# Changing a minibinder against a Helicobacter RecJ OB domain-containing protein

The target is a RecJ OB domain-containing protein from Helicobacter.

Target sequence: MLFKAQSLEVFFSPEFLELYAKGEPYGVGNPTPLFEVCAPLKSWRFLGRTGQHIELILEDHTALLVCKWWFCPPKHHIHFCPPNSLCLVGEFDPFDKELKCLEIKL

Starting binder: NNEENEEGLTEEEIIRRIERLERLIYKPDPELQEKVKKFIRSLIRKGKSLRYIARSLRLVLNFLRMGFEVELIPDQ

Modelled complex:
Amino acid sequence: MLFKAQSLEVFFSPEFLELYAKGEPYGVGNPTPLFEVCAPLKSWRFLGRTGQHIELILEDHTALLVCKWWFCPPKHHIHFCPPNSLCLVGEFDPFDKELKCLEIKL
Amino acid sequence: NNEENEEGLTEEEIIRRIERLERLIYKPDPELQEKVKKFIRSLIRKGKSLRYIARSLRLVLNFLRMGFEVELIPDQ
């Protein structure tokens, strides 16, 4: 199941965080929600010693969302062109309030 | 307690949960309703538990009410 956010601020709302927490633990036998977010790319950088990971910062008129893409395939780097919009798909990290990126929608 | 009814989801229970989903959407959407029915039937055919299906529907209902759009991806 893929849930498309209309704005970035939703991930910081108490209502969302409470509803997300009520569904935990996610995993085998308990469907993990996936979220799609589309917003302008503010900035990005490499993470890790060999640059194998990516941090993306998305920004709309409501909020900033940090997205982490662990072991991001290098073929996707061509799409990271601020201030253009990206559509990212991932799992939500409720502790850091970040998106764990799994895919890019082109 | 959803755990007590984990043996097989009946068609009647599926229909009831689909009807509840439709009523919680402030505007009826027959296209969405049909997509939800097909998704749930696919989960039943794949042998997903009643608990798994009920949690899937709960996620759909909760996040739709918060203004998310939903895309029902067939389980791989």

Every structure and effect described here comes from a computed prediction, not a measurement.

## 1. F68→Y

Binder F68 sits in a loop, nestled among target F3, K4, A5, V10, F11, F16 and F35. Introduce F68→Y and predicted binding falls sharply. The mutant cannot be placed reliably on the target. Tyrosine adds only a hydroxyl, so this largely aromatic pocket probably lacks either room or a hydrogen-bond partner for it.

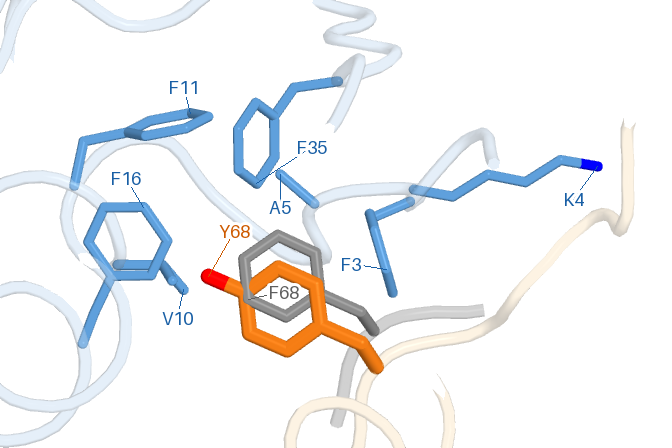
F68→Y among target F3, V10, F11, F16 and F35, with the old side chain gray, the new one orange and target residues blue. Each close-up shows one of several predicted models, with close polar atoms joined by dashes; the text goes by what most predictions agree on, which may be fewer bonds.

## 2. R55→K, S56→N, F63→A

On the binder's fourth helix, R55 hydrogen-bonds to target N30 and the G23 backbone, S56 touches target M1, and F63 meets target F3, F16 and F35. Together these changes weaken predicted affinity, and the pose is uncertain. Losing the ring or arginine's hydrogen-bonding geometry could each be responsible.

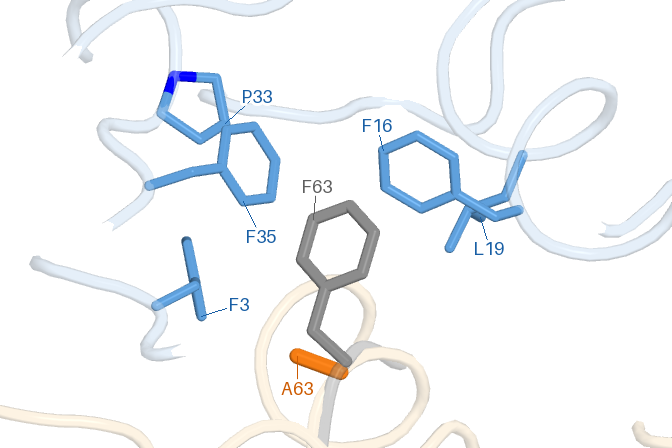
F63→A beside target F3, F16, L19, P33 and F35.

## 3. S56→D, F68→Y, E71→A, I73→R

Besides S56 and F68, this changes binder E71, which pairs its backbone with target L2 and forms a salt bridge with target K105, and I73, which touches that same leucine. The mutant is predicted to bind far worse, with no dependable pose. F68→Y is costly enough alone that we learn little about the others.

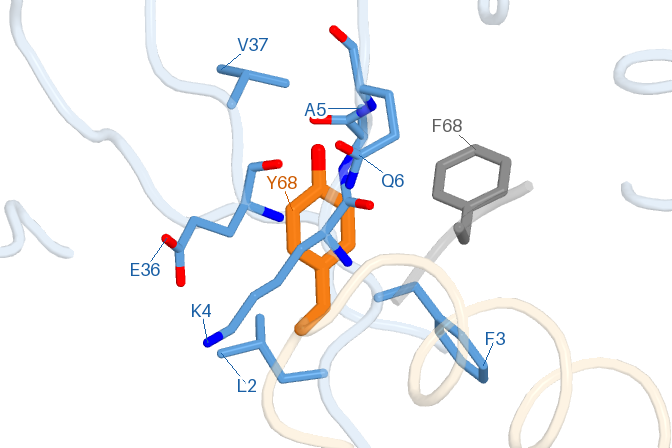
F68→Y near target F3, K4 and A5, with the mutant laid onto the earlier pose.

## 4. F39→Q, R55→Q, E69→R, E71→R

Binder F39 rests on target M1 and R55 bonds to target G23 and N30, while the strand residues E69 and E71 pair with the backbones of target K4 and L2. The predicted outcome is a large loss of affinity, without a trustworthy pose. The glutamines may sacrifice packing and hydrogen bonds, and the arginines may repel target K4.

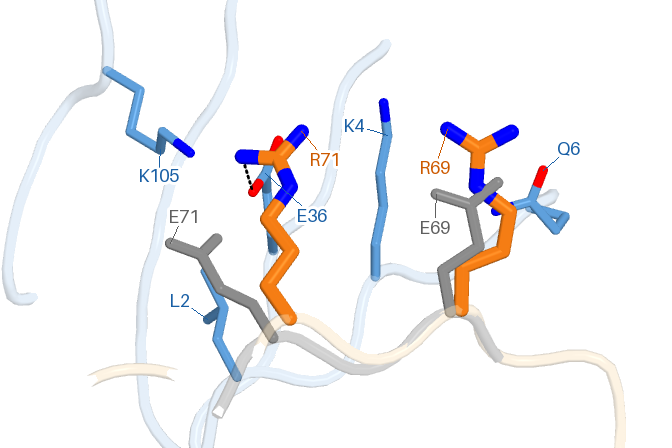
E69→R and E71→R beside target L2, K4, Q6, E36 and K105.

## 5. Y52→L, S56→D, F63→R, F68→M

Binder Y52 lies against target G29 and P31, S56 against M1, and F63 and F68 against the target's phenylalanine cluster. Compared with the best design so far, computed binding is far poorer. No clear pose emerges, plausibly because aromatic packing is removed and charges are introduced beside hydrophobic residues.

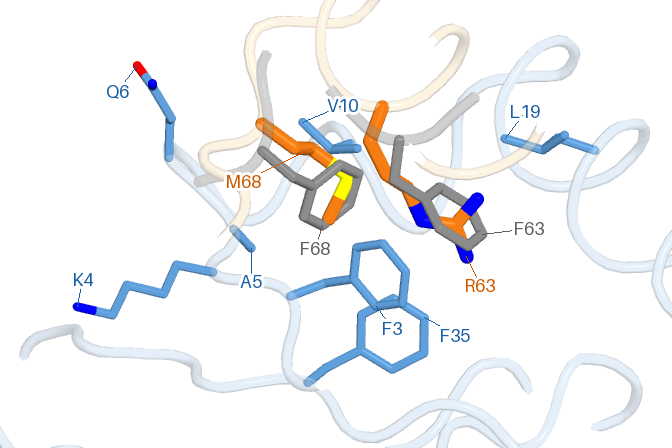
F63→R and F68→M near target F3, V10, L19 and F35.

## 6. N2→P, N5→D, R16→E

These residues, in the binder's first two helices, make no lasting target contact. Introduce the changes and predicted binding hardly shifts. The replacements also stay clear of the target, and we keep the starting design.

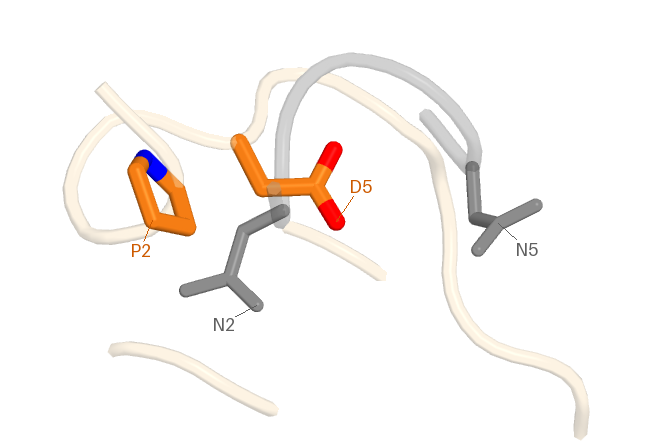
N2→P and N5→D, with the old binder laid onto the new pose and no target residue close enough to draw.

## 7. E71→R

Binder E71 forms a salt bridge with target K105 but also lies near the acidic target E36. Reversing its charge leaves predicted affinity about as it is. Arginine keeps the backbone pairing with target L2 and bridges to E36, but now sits near K4 and K105. Attraction and repulsion seem simply to trade places, and the change is not kept.

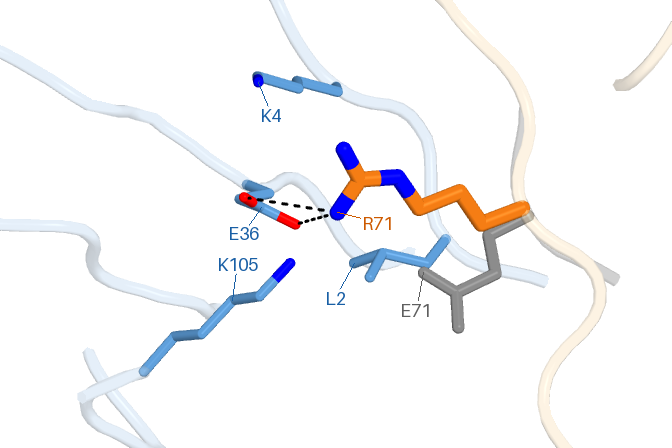
E71→R among target L2, K4, E36 and K105.

## 8. A54→V

Binder A54 is on the fourth helix but has no persistent target contact. The mutant is predicted to bind about the same. Valine stays off the target too. Binder F63 gains contact with target L19, and E69 a hydrogen bond to target Q6, without evident benefit, so alanine stays.

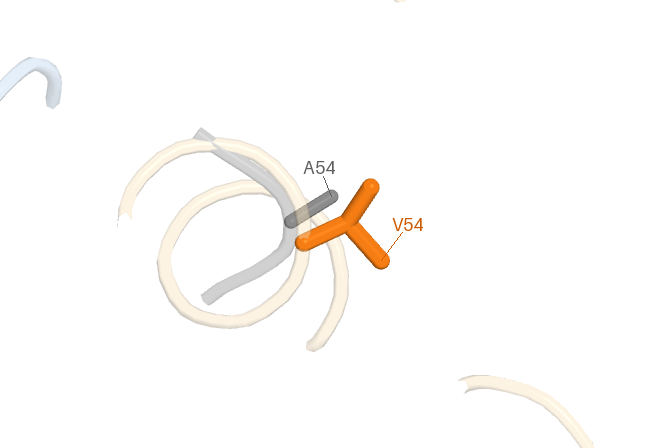
A54→V, with no target residue close enough to draw.

## 9. Y52→R, E71→R, L72→A

Binder Y52 covers target G29 and P31, E71 pairs with target L2, and L72 only grazes target M1. The predicted result is a loss of affinity, and the placement is unreliable. Since E71→R is neutral alone, suspicion falls on the lost tyrosine ring or leucine.

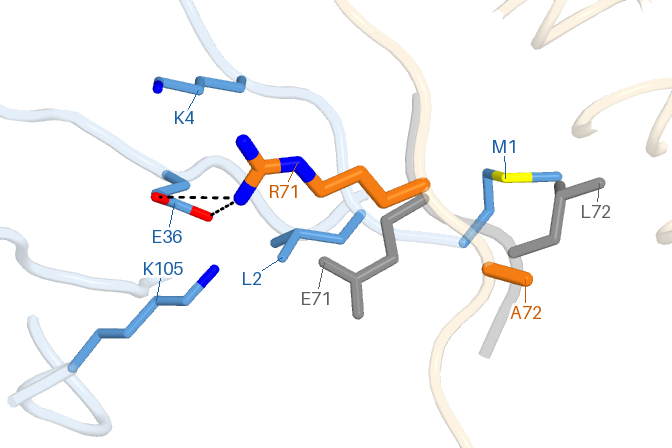
E71→R and L72→A near target M1, L2, K4, E36 and K105.

## 10. I40→V, S56→A, E71→R, I73→F

Binder I40 is off the interface, S56 touches target M1, and E71 and I73 lie against target L2. Computed binding is far stronger, and this mutant becomes the best design so far, with all four changes carried forward.

A56 touches target P31 as well as M1, R71 bridges to target E36, and F73 makes no lasting contact. Binder R55 adds hydrogen bonds to the backbone of target E24 and P25, and L59 reaches target Y26. A small nonpolar residue at 56 may let the helix seat more closely, though no mutant isolates that change.

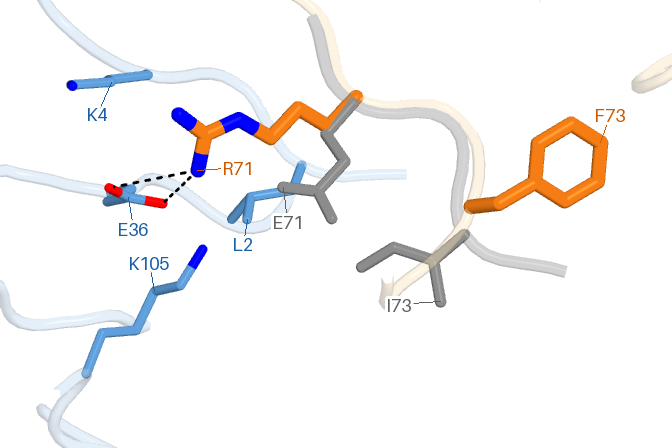
E71→R and I73→F near target L2, K4, E36 and K105.

## 11. R58→Y, V60→A, G67→W, E69→M

Binder R58 brushes target K22 and G23, V60 contacts F3, G67 skims Q6, and E69 pairs with K4. Make these changes and predicted binding declines steeply, with no convincing pose. Tryptophan may distort the loop that presents binder F68, or alanine may leave a gap over target F3.

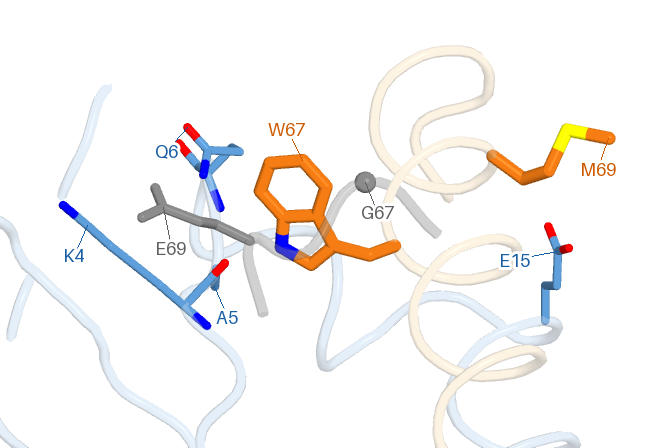
G67→W and E69→M near target K4, A5, Q6 and E15, with the mutant laid onto the earlier pose.

## 12. E11→D, K46→E, L64→A

These residues lie on the binder's second, third and fourth helices, none in sustained contact with the target. The changes improve predicted affinity, and all are carried forward. The new side chains also stay off the target, so contacts do not explain the gain.

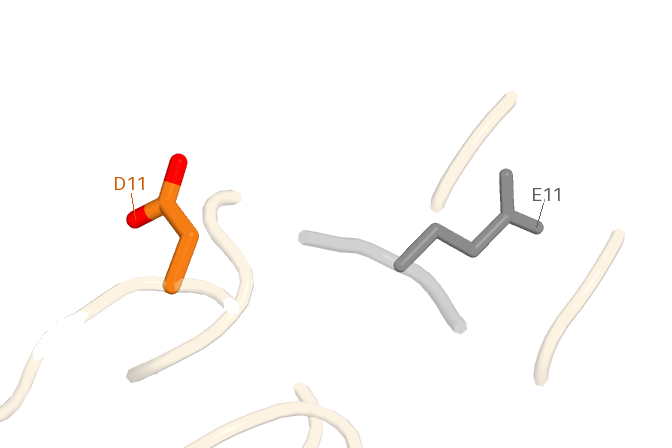
E11→D, with the old binder laid onto the new pose and no target residue close enough to draw.

## 13. R55→L

Binder R55 now hydrogen-bonds to target N30 and the backbone of G23, E24 and P25, while leaning on P31. The leucine mutant is predicted to bind worse. It keeps the proline contact but cannot make those hydrogen bonds, which suggests that arginine's polar head matters here.

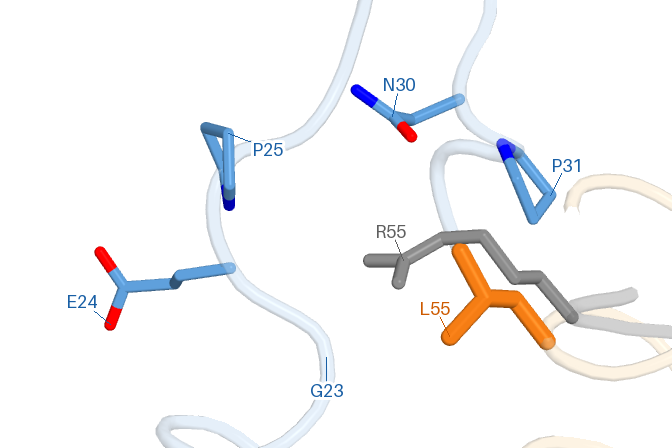
R55→L beside target G23, E24, P25, N30 and P31.

## 14. R55→L, A56→V, F68→R, E69→K

Binder R55 and A56 meet the target around P31, F68 fills the aromatic pocket, and E69 lies along target K4. The predicted outcome is a large loss of affinity, with the pose unresolved. R55→L already carries a cost, and putting a charge in the pocket probably adds to it.

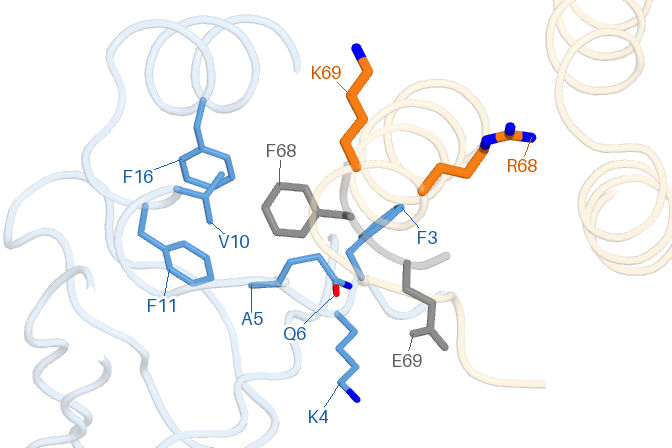
F68→R and E69→K near target F3, K4, V10, F11 and F16, with the mutant laid onto the earlier pose.

## 15. Q33→G

Binder Q33, in the third helix, makes no regular target contact. Against the best design so far, computed binding improves, and the change is kept. Glycine makes no contact either and usually destabilizes helices, so the reason is unclear.

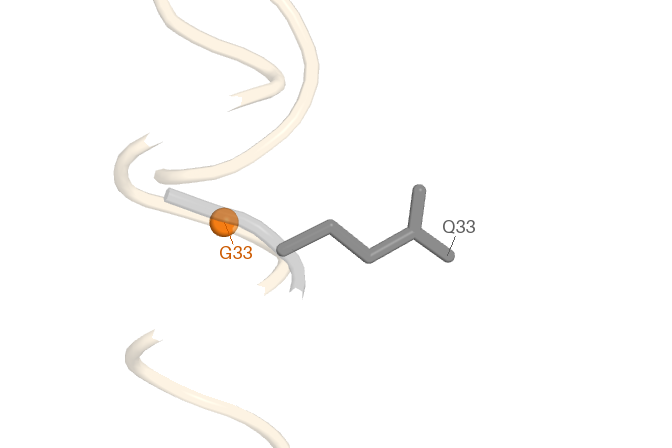
Q33→G, with no target residue close enough to draw.

## 16. E3→N, I14→L, K27→E, R71→E

Binder E3, I14 and K27 are off the interface, while R71 bridges to target E36. Introduce these changes and predicted binding stays about level, so they are not adopted. E71 keeps the backbone pairing and bridges to target K4 and K105, but lies near E36. Again, either charge seems acceptable.

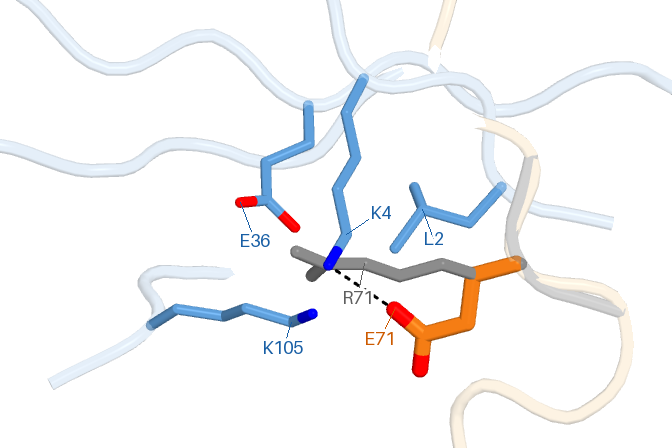
R71→E among target L2, K4, E36 and K105.

## 17. E3→A, F39→I, N62→L

Binder E3 is away from the target, F39 touches target M1, and N62 touches target L19. These changes greatly weaken predicted affinity. I39 and L62 keep those partners, but binder R55 loses its hydrogen bonds to the backbone of target G23, E24 and P25. The helix may have shifted, though we cannot say through which change.

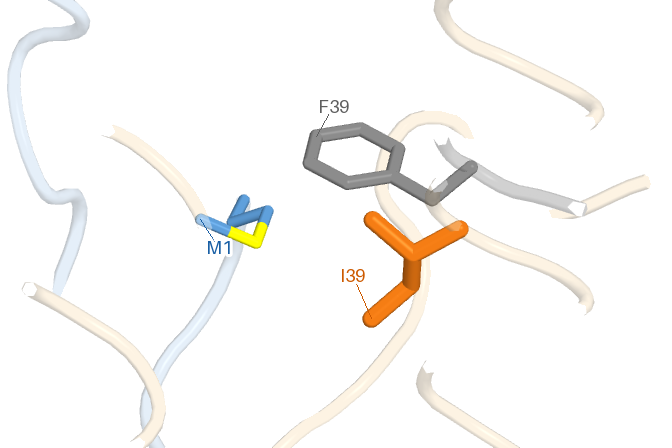
F39→I beside target M1.

## 18. Y52→R

Binder Y52 lies across target G29, N30 and P31. The arginine mutant is predicted to bind far worse. R52 only skims G29 and P31, and binder R55 loses its bonds to the backbone of target E24 and P25. The flat ring probably both covers this loop and helps hold R55 in position.

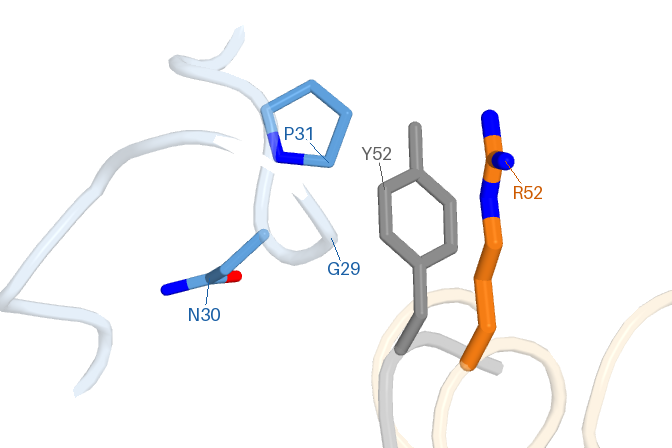
Y52→R beside target G29, N30 and P31.

## What this target wants

The best design overall is mutant 15, carrying E11→D, Q33→G, I40→V, K46→E, S56→A, L64→A, E71→R and I73→F. It is predicted to bind far better than the starting design, with a confidently modelled interface.

Final binder: NNEENEEGLTDEEIIRRIERLERLIYKPDPELGEKVKKFVRSLIREGKSLRYIARALRLVLNFARMGFEVRLFPDQ

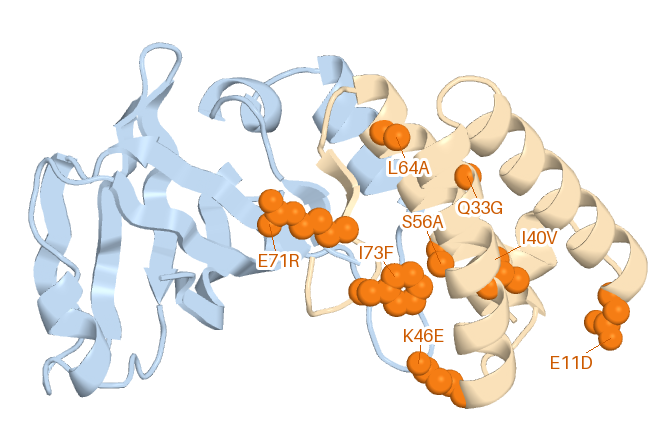
The final complex, with the target pale blue, the binder pale orange and side chains that differ from the start as orange spheres.

The predictions favor a hydrophobic center, with binder F68 in the pocket lined by target F3, V10, F11, F16 and F35. Binder L59, V60, F63 and M66 extend that surface, with F39 on target M1 and N62 on target L19, though none of these is tested alone.

At the target loop around P31, they favor tyrosine at binder position 52, arginine at 55 for hydrogen bonds, and possibly a small nonpolar residue at 56. At the other edge, binder residues 69 and 71 pair backbone to backbone with target K4 and L2, and 71 accepts either glutamate or arginine.

The predictions argue against even an added hydroxyl at binder position 68, against replacing the ring at 52 with arginine, and against changes that cost R55 its bonds to the target backbone.